The target is the anti-sigma factor antagonist from Saccharomonospora.

Target sequence: MPELSHSDIPLHTQALDVRTQRRGQTVIVKVHGEIDLSTGGGLERELRQALAATQPPHPLVADLSEVSFIGSSGLAVLLEVSRIAEEKGTQLRVVSARRAVRRPVEAAGLQGALRLHPTLESALTDTV

Starting nanobody, numbered sequentially along the chain: EVQLVESGGGLVQAGGSLRLSCVASGIDVEINLLAWYRQPPGNERDWVATILLGFKFYADSVKGRFTVSRDNAKNTLYLQMNSLEPEDTATYYCWDVEYDIWGQGTLVTVSS

Folding the sequences together gives this model.
């Protein structure tokens, strides 16, 4: 791929920052930026790595509180990682109170498939 | 330009079946987030079903009776409706969530 990140207005990879941390036994992947077709693959890779490091029944938490946009590709990534987490005996929990993330989930009827929490604390204290 | 055109609505007896089509242009039904909604007479639009890649989701009221699918070669989304009830009477719309584009709708009337 030609290097596009040095340009003044990149529209993809430079808009996404992914950092993984732990709180207790729970792995947390904090995401900042936009999740679209160009960034979704990198996000999927990071979430799968974090899920591999997750010890069931402890959840994987995807903290999207700093995500400003999520498109179809990003939602597909979350759904696939959620499916894999359930196969492993755990779950993916998603954190966002932002309309940019919550609205497409609700409008597409995905709230039953994605465990959406308004805060990180609620995702960490969920007993299910 | 993005366009969605629904067809296949009509009058059907309770217990019958009907297949709706939504032909898309300007988007790719394989990768876009597409949903079926319906608007019963005098009511708001209600979510019916969603398809995204290999994932399919349904409202509780239609589970087991309706099936969403797509034909990528025809760039077409389908809603197979079986065991229809009078409460399924509505104008049915397909919707592209990302582009916020609706079709014109197709009327389904289920008679008792």
């Amino acid at each position: 791929m030609p290097e596009l990140s040095h340009s003044d207005i990149p529209l993809h990879t430079q808009a996404l920052d992914v950092r993984t941390q732990r709180r207790g036994q729970t792995v947390i992947v904090k995401v900042h930026g936009e999740i679209d077709l160009s960034t979704g693959g990198g996000l999927e890779r990071e979430l799968r790595q974090a899920l591999a490091a997750t010890q069931p029944p402890h959840p994987l938490v995807a903290d999207l509180s700093e995500v400003s946009f999520i498109g179809s590709s990003g939602l597909a990534v979350l759904l696939e990682v959620s499916r894999i987490a359930e196969e492993k005996g755990t779950q993916l929990r998603v954190v966002s109170a932002r309309r940019a993330v919550r609205r497409p989930v609700e409008a597409a009827g995905l709230q039953g498939a994605l465990r959406l929490h308004p805060t990180l604390e609620s995702a960490l204290t969920d007993t299910v | 330009e993005v366009q969605l055109v629904e067809s296949g609505g009509g009058l059907v007896q309770a217990g019958g079946s009907l297949r709706l089509s939504c032909v898309a242009s300007g988007i790719d039904v394989e990768i876009n987030l597409l949903a079926w909604y319906r608007q019963p007479p005098g009511n708001e639009r209600d979510w019916v079903a969603t398809i995204l890649l290999g994932f399919k989701f349904y409202a509780d009221s239609v589970k087991g009776r309706f099936t969403v699918s797509r034909d990528n070669a025809k760039n077409t989304l389908y809603l197979q409706m079986n065991s229809l009830e009078p409460e399924d009477t509505a104008t049915y719309y397909c919707w592209d969530v990302e582009y916020d584009i609706w079709g014109q709708g197709t009327l389904v009337t289920v008679s008792s």

Every structure and binding outcome here comes from a computational prediction, and none has been measured experimentally.

What does F55L do in the binder's CDR2?

Result: The candidate is far inferior to the starting design by the score. Phe55 lies against the target's Leu79 and Glu80, while leucine reaches only Leu79. The broad ring probably covers this stretch of helix better.

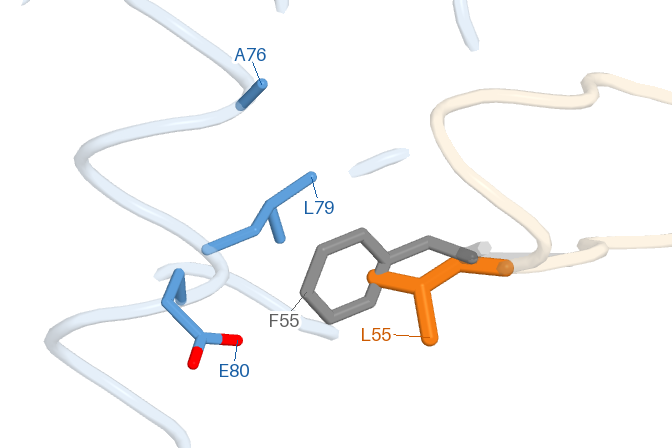
F55L beside target Leu79 and Glu80, with the old side chain gray, the new one orange and target residues blue. In every panel, a dashed line is a polar contact in that particular model; the description keeps to bonds found in a majority of the models.

How do T50L in CDR2 and W95F in CDR3 fare together?

Result: A much weaker binder is expected. Leu50 adds contact with target Leu110 but cannot make threonine's hydrogen bond to the target's Ala108 backbone. Phe95 only grazes target Ala107, which tryptophan rested against. Either swap could be responsible.

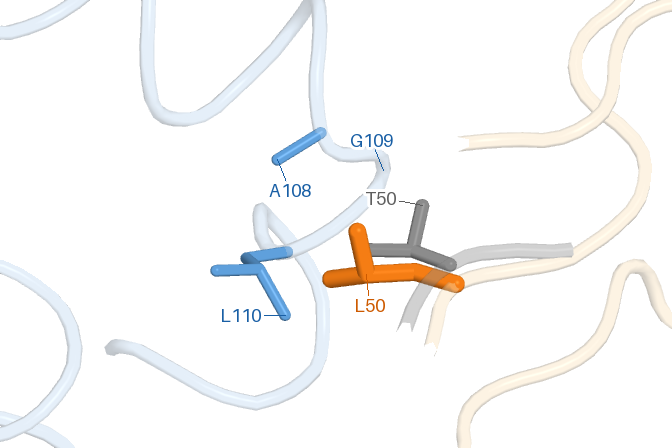
T50L near target Ala108, Gly109 and Leu110.

What happens with L33F in CDR1?

Result: This candidate is inferior by the score. Leu33 touches target Ala108, and its backbone hydrogen-bonds to target Ser72. Phenylalanine adds contacts with the target's Leu75 and Leu110 but loses that bond, perhaps because the ring displaces the backbone.

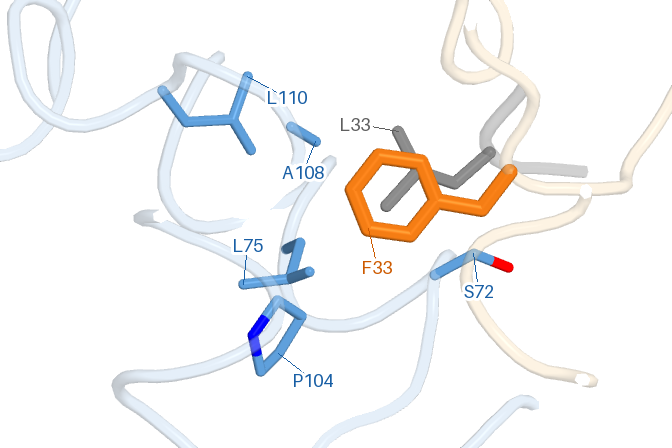
L33F among target Ser72, Leu75, Ala108 and Leu110.

How does F55Y, which adds a hydroxyl to the CDR2 ring, compare?

Result: Binding is expected to be weaker. Tyrosine keeps the contacts with target Leu79 and Glu80 and adds hydrogen bonds to Glu80's side chain and backbone. The contacts alone do not explain the drop, though the new bonds may not repay the cost of taking polar groups out of water.

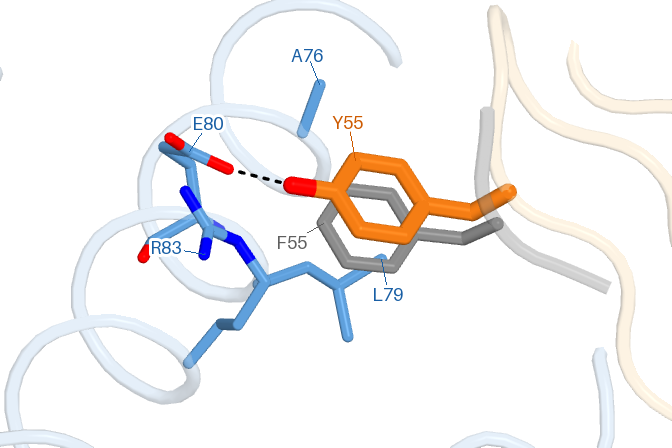
F55Y next to target Leu79, Glu80 and Arg83.

What comes of L53R in CDR2?

Result: The candidate is superior by the score and becomes the best design so far, so Arg53 is carried forward. Both leucine and arginine lie against target Ala76, leaving the gain unexplained by this contact. Arginine's long stem may preserve the packing while its charged tip suits the surrounding water.

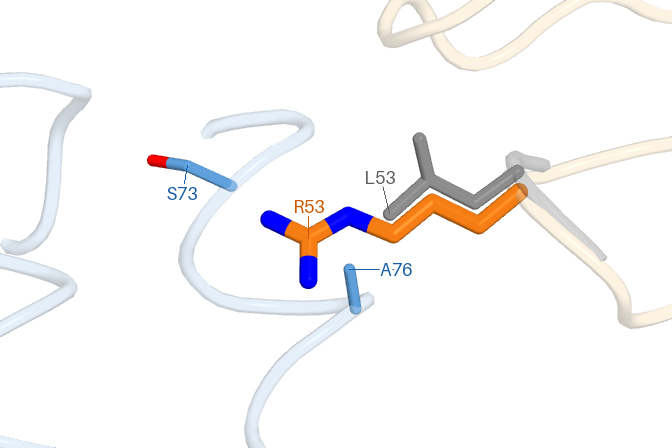
L53R near target Ser73 and Ala76.

What about pairing L33I in CDR1 with L52R in CDR2?

Result: This pair is expected to bind far more weakly than the best design so far. Leu33 held the backbone bond to target Ser72, and Leu52 sat against the target's Ser72, Leu75 and Ala76. The new residues cannot be placed reliably. A charge on that largely nonpolar patch is a plausible problem, but the swaps cannot be separated.

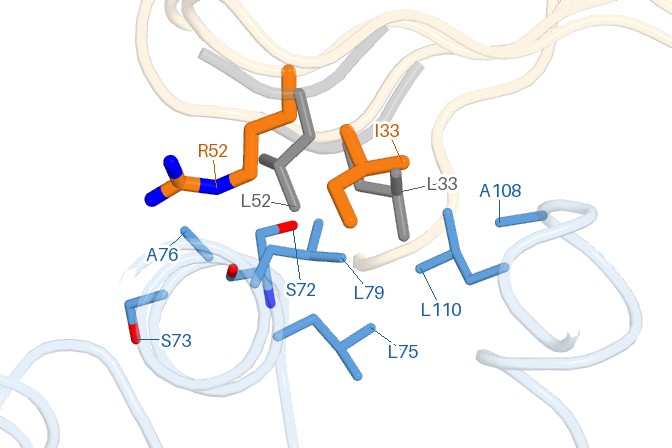
L33I and L52R, laid onto the earlier design's pose, near target Ser72, Leu75, Ala76 and Ala108.

How does L52M, a flexible nonpolar swap in CDR2, perform?

Result: By the score, it is inferior. Methionine keeps the target's Leu75 and Ala76 but trades Ser72 for Leu79, and binder Glu98 loses touch with target Phe69. The longer chain may fit less snugly than a compact, branched one.

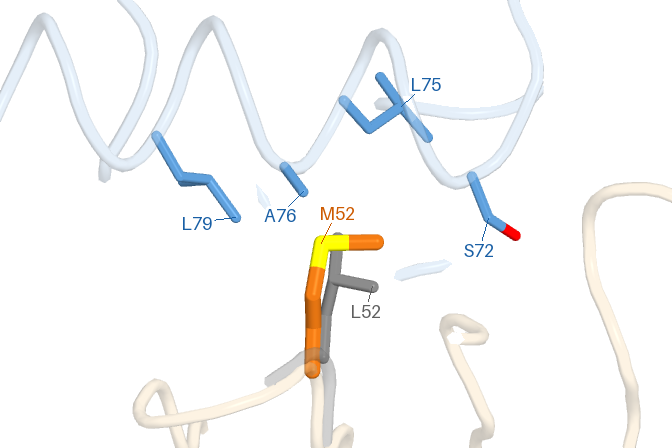
L52M beside target Ser72, Leu75, Ala76 and Leu79.

And L52T, which makes the same position smaller and polar?

Result: The expectation is a weaker binder. Threonine gives up leucine's packing and only brushes target Ala76 and Leu79. Binder Leu33 picks up target Leu75, but binder Arg53 and Glu98 lose their contacts with target Ala76 and Phe69, respectively. A hydroxyl probably suits this greasy spot poorly.

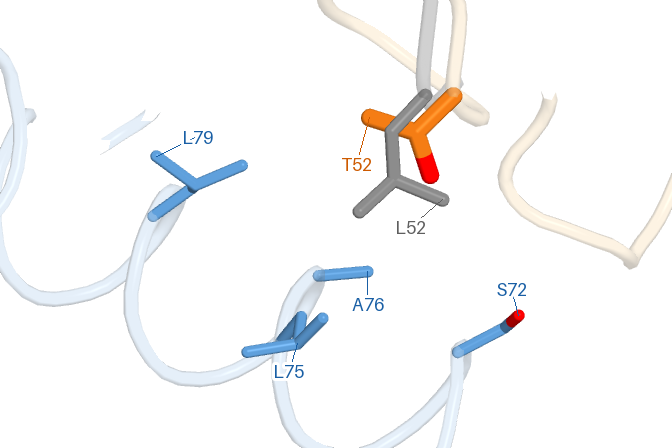
L52T facing target Ser72, Leu75, Ala76 and Leu79.

What does L33K do in CDR1?

Result: The candidate is far inferior by the score. Where leucine touched target Ala108 and bonded through its backbone to Ser72, lysine has no dependable predicted position. Burying a charge among the target's nonpolar side chains is likely to be costly.

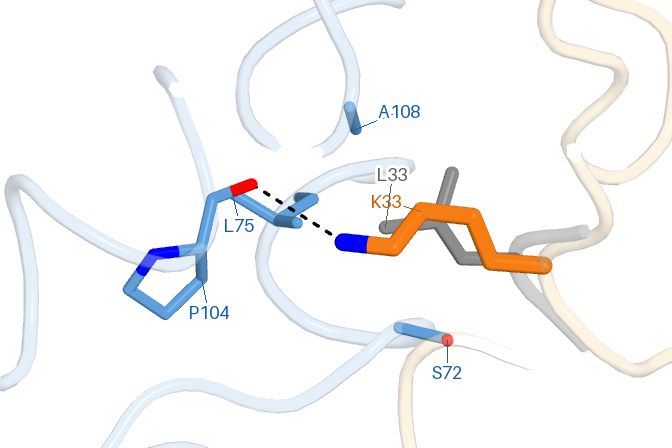
L33K near target Ser72, Leu75, Pro104 and Ala108.

Where does L52V, a shorter nonpolar swap in CDR2, land?

Result: It is about level by the score, so Leu52 stays. Valine makes only glancing contact with the target's Ser72, Ala76 and Leu79. Other binder residues may compensate, as Leu33 gains target Leu75, Trp95 gains Ala108 and Val97 gains Ser72. Valine is close to threonine in shape, which suggests that polarity was threonine's problem.

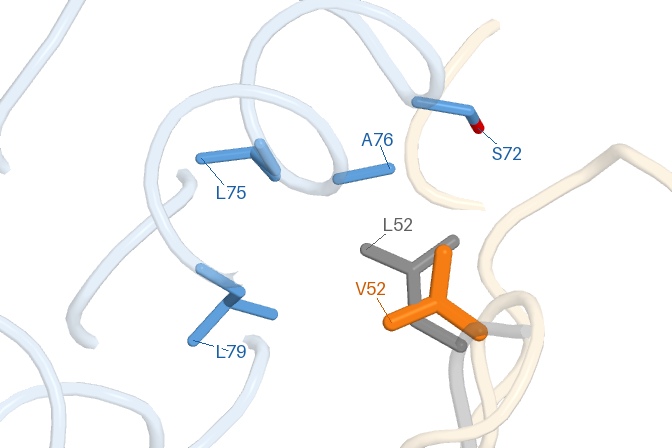
L52V alongside target Ser72, Leu75, Ala76 and Leu79.

How does L33F behave now that the binder carries Arg53?

Result: It is again expected to be a weaker binder. The ring touches the target's Ser72, Leu75, Ala108 and Leu110, yet leucine's backbone hydrogen bond to Ser72 is gone. Wider contact apparently does not make up for it.

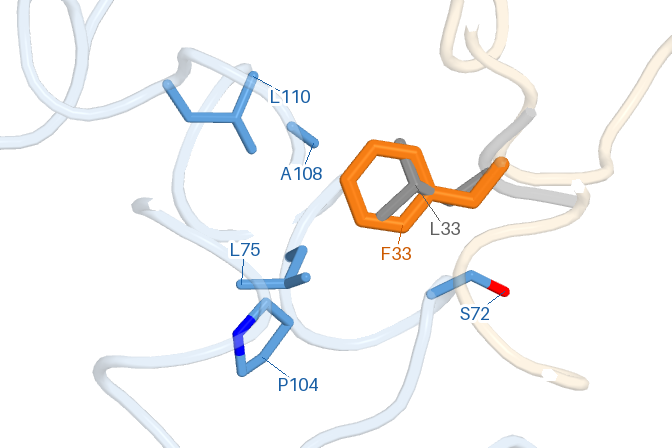
L33F with target Ser72, Leu75, Ala108 and Leu110.

What is the effect of F57I in CDR2?

Result: The swap leaves the design inferior by the score. Phe57 spans the target's helical Leu79 and its loop residues Leu110 and Ala113, whereas isoleucine reaches only Leu110. Bridging this nonpolar patch seems to need the ring's reach.

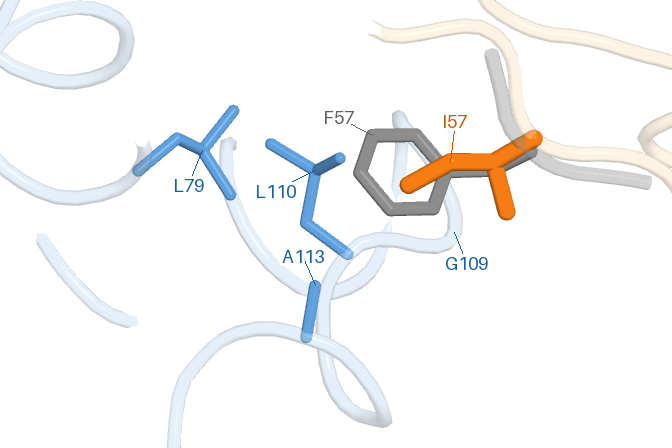
F57I near target Leu79, Leu110 and Ala113.

How does the binder respond to F55S in CDR2?

Result: Much weaker binding is expected. In the best design so far, Phe55 covers the target's Leu79, Glu80 and Arg83, while serine makes no lasting contact. As with leucine, a smaller side chain presumably leaves too much of the helix uncovered.

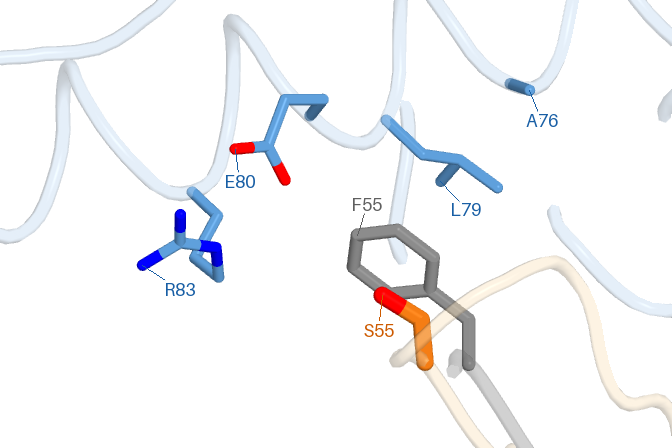
F55S opposite target Leu79, Glu80 and Arg83.

What does I31L change in CDR1?

Result: Expected binding is about the same, and Ile31 stays. Both side chains only skim target Ser72, so this position at the rim probably has little to gain from a change in branching.

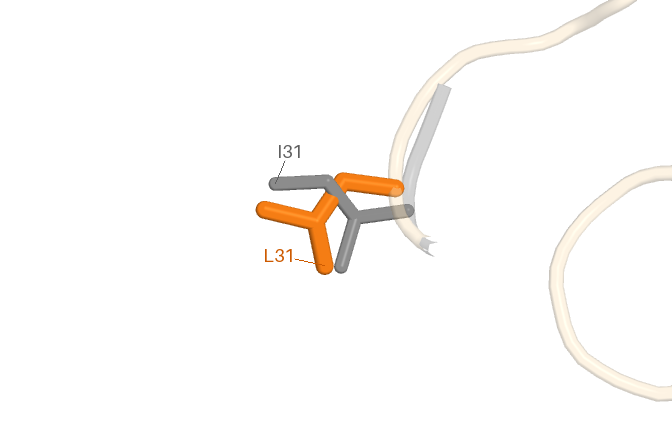
I31L, with no target residue close enough to be drawn.

What happens when V97L and E98D are combined in CDR3?

Result: This candidate is expected to be a stronger binder, and both swaps join Arg53 in the best design so far. Leu97 rests on target Pro104, as valine did. Asp98 keeps glutamate's hydrogen bonds to the side chain and backbone of target Ser72, and now lies against that serine instead of Phe69 and Gly71. The shorter acid may hold these bonds with less flexibility, or leucine may fit the proline better. Neither swap is tested alone.

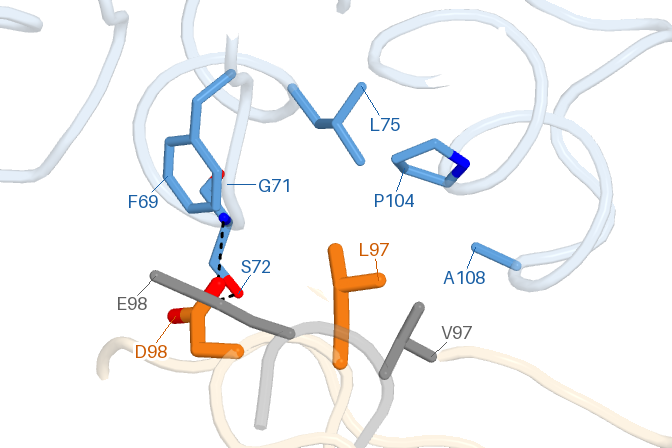
V97L and E98D near target Phe69, Gly71, Ser72 and Pro104.

How do L33Y in CDR1 and F55R in CDR2 work out together?

Result: By the score, the pair is far inferior to the best design so far. Tyr33 spreads over the target's Ser72, Leu75, Ala108 and Leu110 but loses the backbone bond to Ser72. Arg55 touches target Leu79 and hydrogen-bonds to its backbone, while giving up Glu80 and Arg83. Both changes resemble earlier losses, though their shares here are unknown.

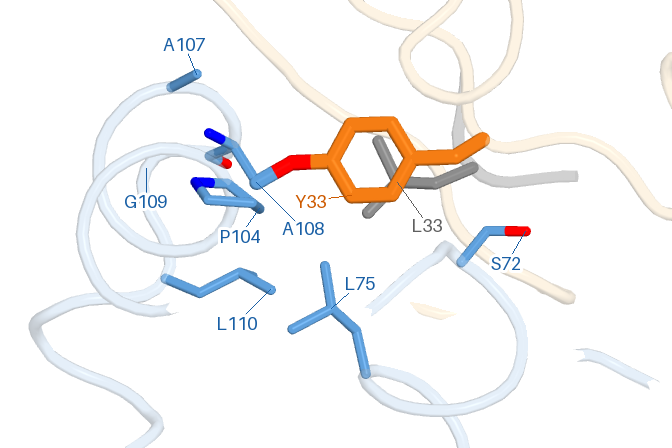
L33Y among target Ser72, Leu75, Ala108 and Leu110.

What follows from L52F in CDR2?

Result: The candidate is expected to bind more weakly. Phenylalanine keeps leucine's contacts and adds target Leu79, but its bulk appears to disturb its neighbors. Binder Leu33 loses its bond to target Ser72, Thr50 its packing against Ala108, and Phe55 its contact with Glu80.

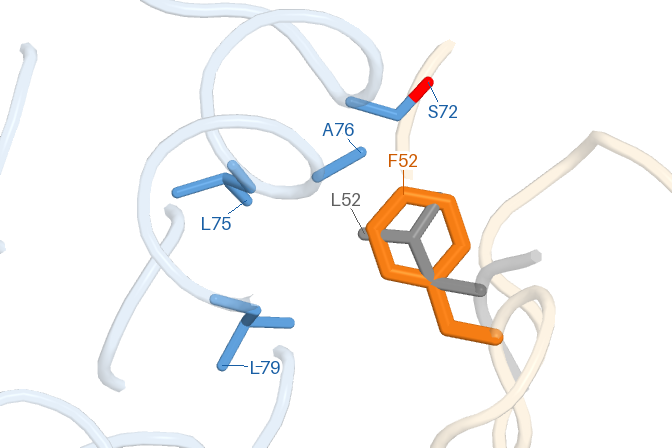
L52F against target Ser72, Leu75, Ala76 and Leu79.

What does T50I do in CDR2?

Result: It is inferior by the score. Isoleucine touches target Ala108 and Leu110 but lacks the hydroxyl that bonds to Ala108's backbone. Leucine lost the same bond in the earlier double swap, which suggests it is worth more than the added nonpolar contact.

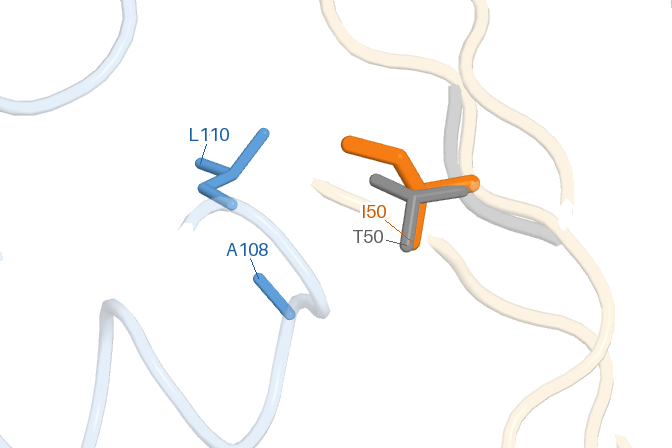
T50I beside target Ala108 and Leu110.

The best design overall carries L53R, V97L and E98D. It is far superior to the start by the score, and its interface is predicted with confidence.

Final sequence: EVQLVESGGGLVQAGGSLRLSCVASGIDVEINLLAWYRQPPGNERDWVATILRGFKFYADSVKGRFTVSRDNAKNTLYLQMNSLEPEDTATYYCWDLDYDIWGQGTLVTVSS

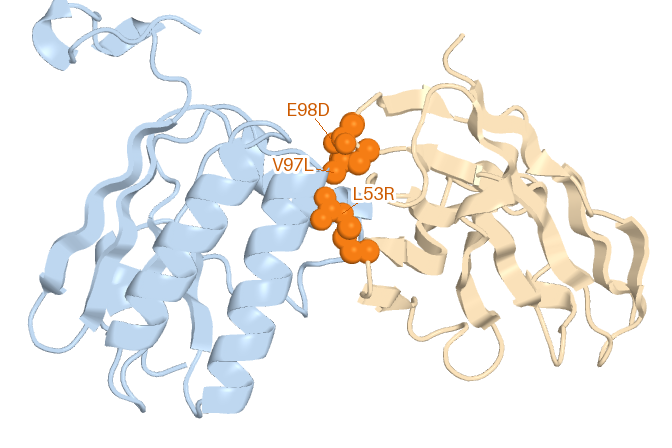
The final complex, with the target pale blue, the binder pale orange and the side chains that differ from the start as orange spheres.

The predictions favor a binder that covers this target's nonpolar helical surface while keeping particular hydrogen bonds. Along the target helix from Ser72 to Arg83, they favor a compact nonpolar residue at binder position 52, leucine or valine, and arginine over leucine at 53. Phenylalanine is preferred at 55, over target Leu79, Glu80 and Arg83, and at 57, where it bridges target Leu79, Leu110 and Ala113.

Target Ser72 is held by hydrogen bonds from the binder's Leu33 backbone and Asp98. On the other helix, binder Thr50 bonds to the backbone of target Ala108, while Trp95 and Leu97 cover target Ala107 and Pro104. The framework's Tyr37 and Trp47, which are never varied, add bonds to the backbones of target Ala107 and Ala108.

The predictions argue against rings or lysine at binder position 33, removing the hydroxyl at 50, and long, bulky or polar residues at 52. They also disfavor shrinking either phenylalanine or adding a hydroxyl at 55. Extra contacts repeatedly fail to pay off when they cost a hydrogen bond to target Ser72 or Ala108.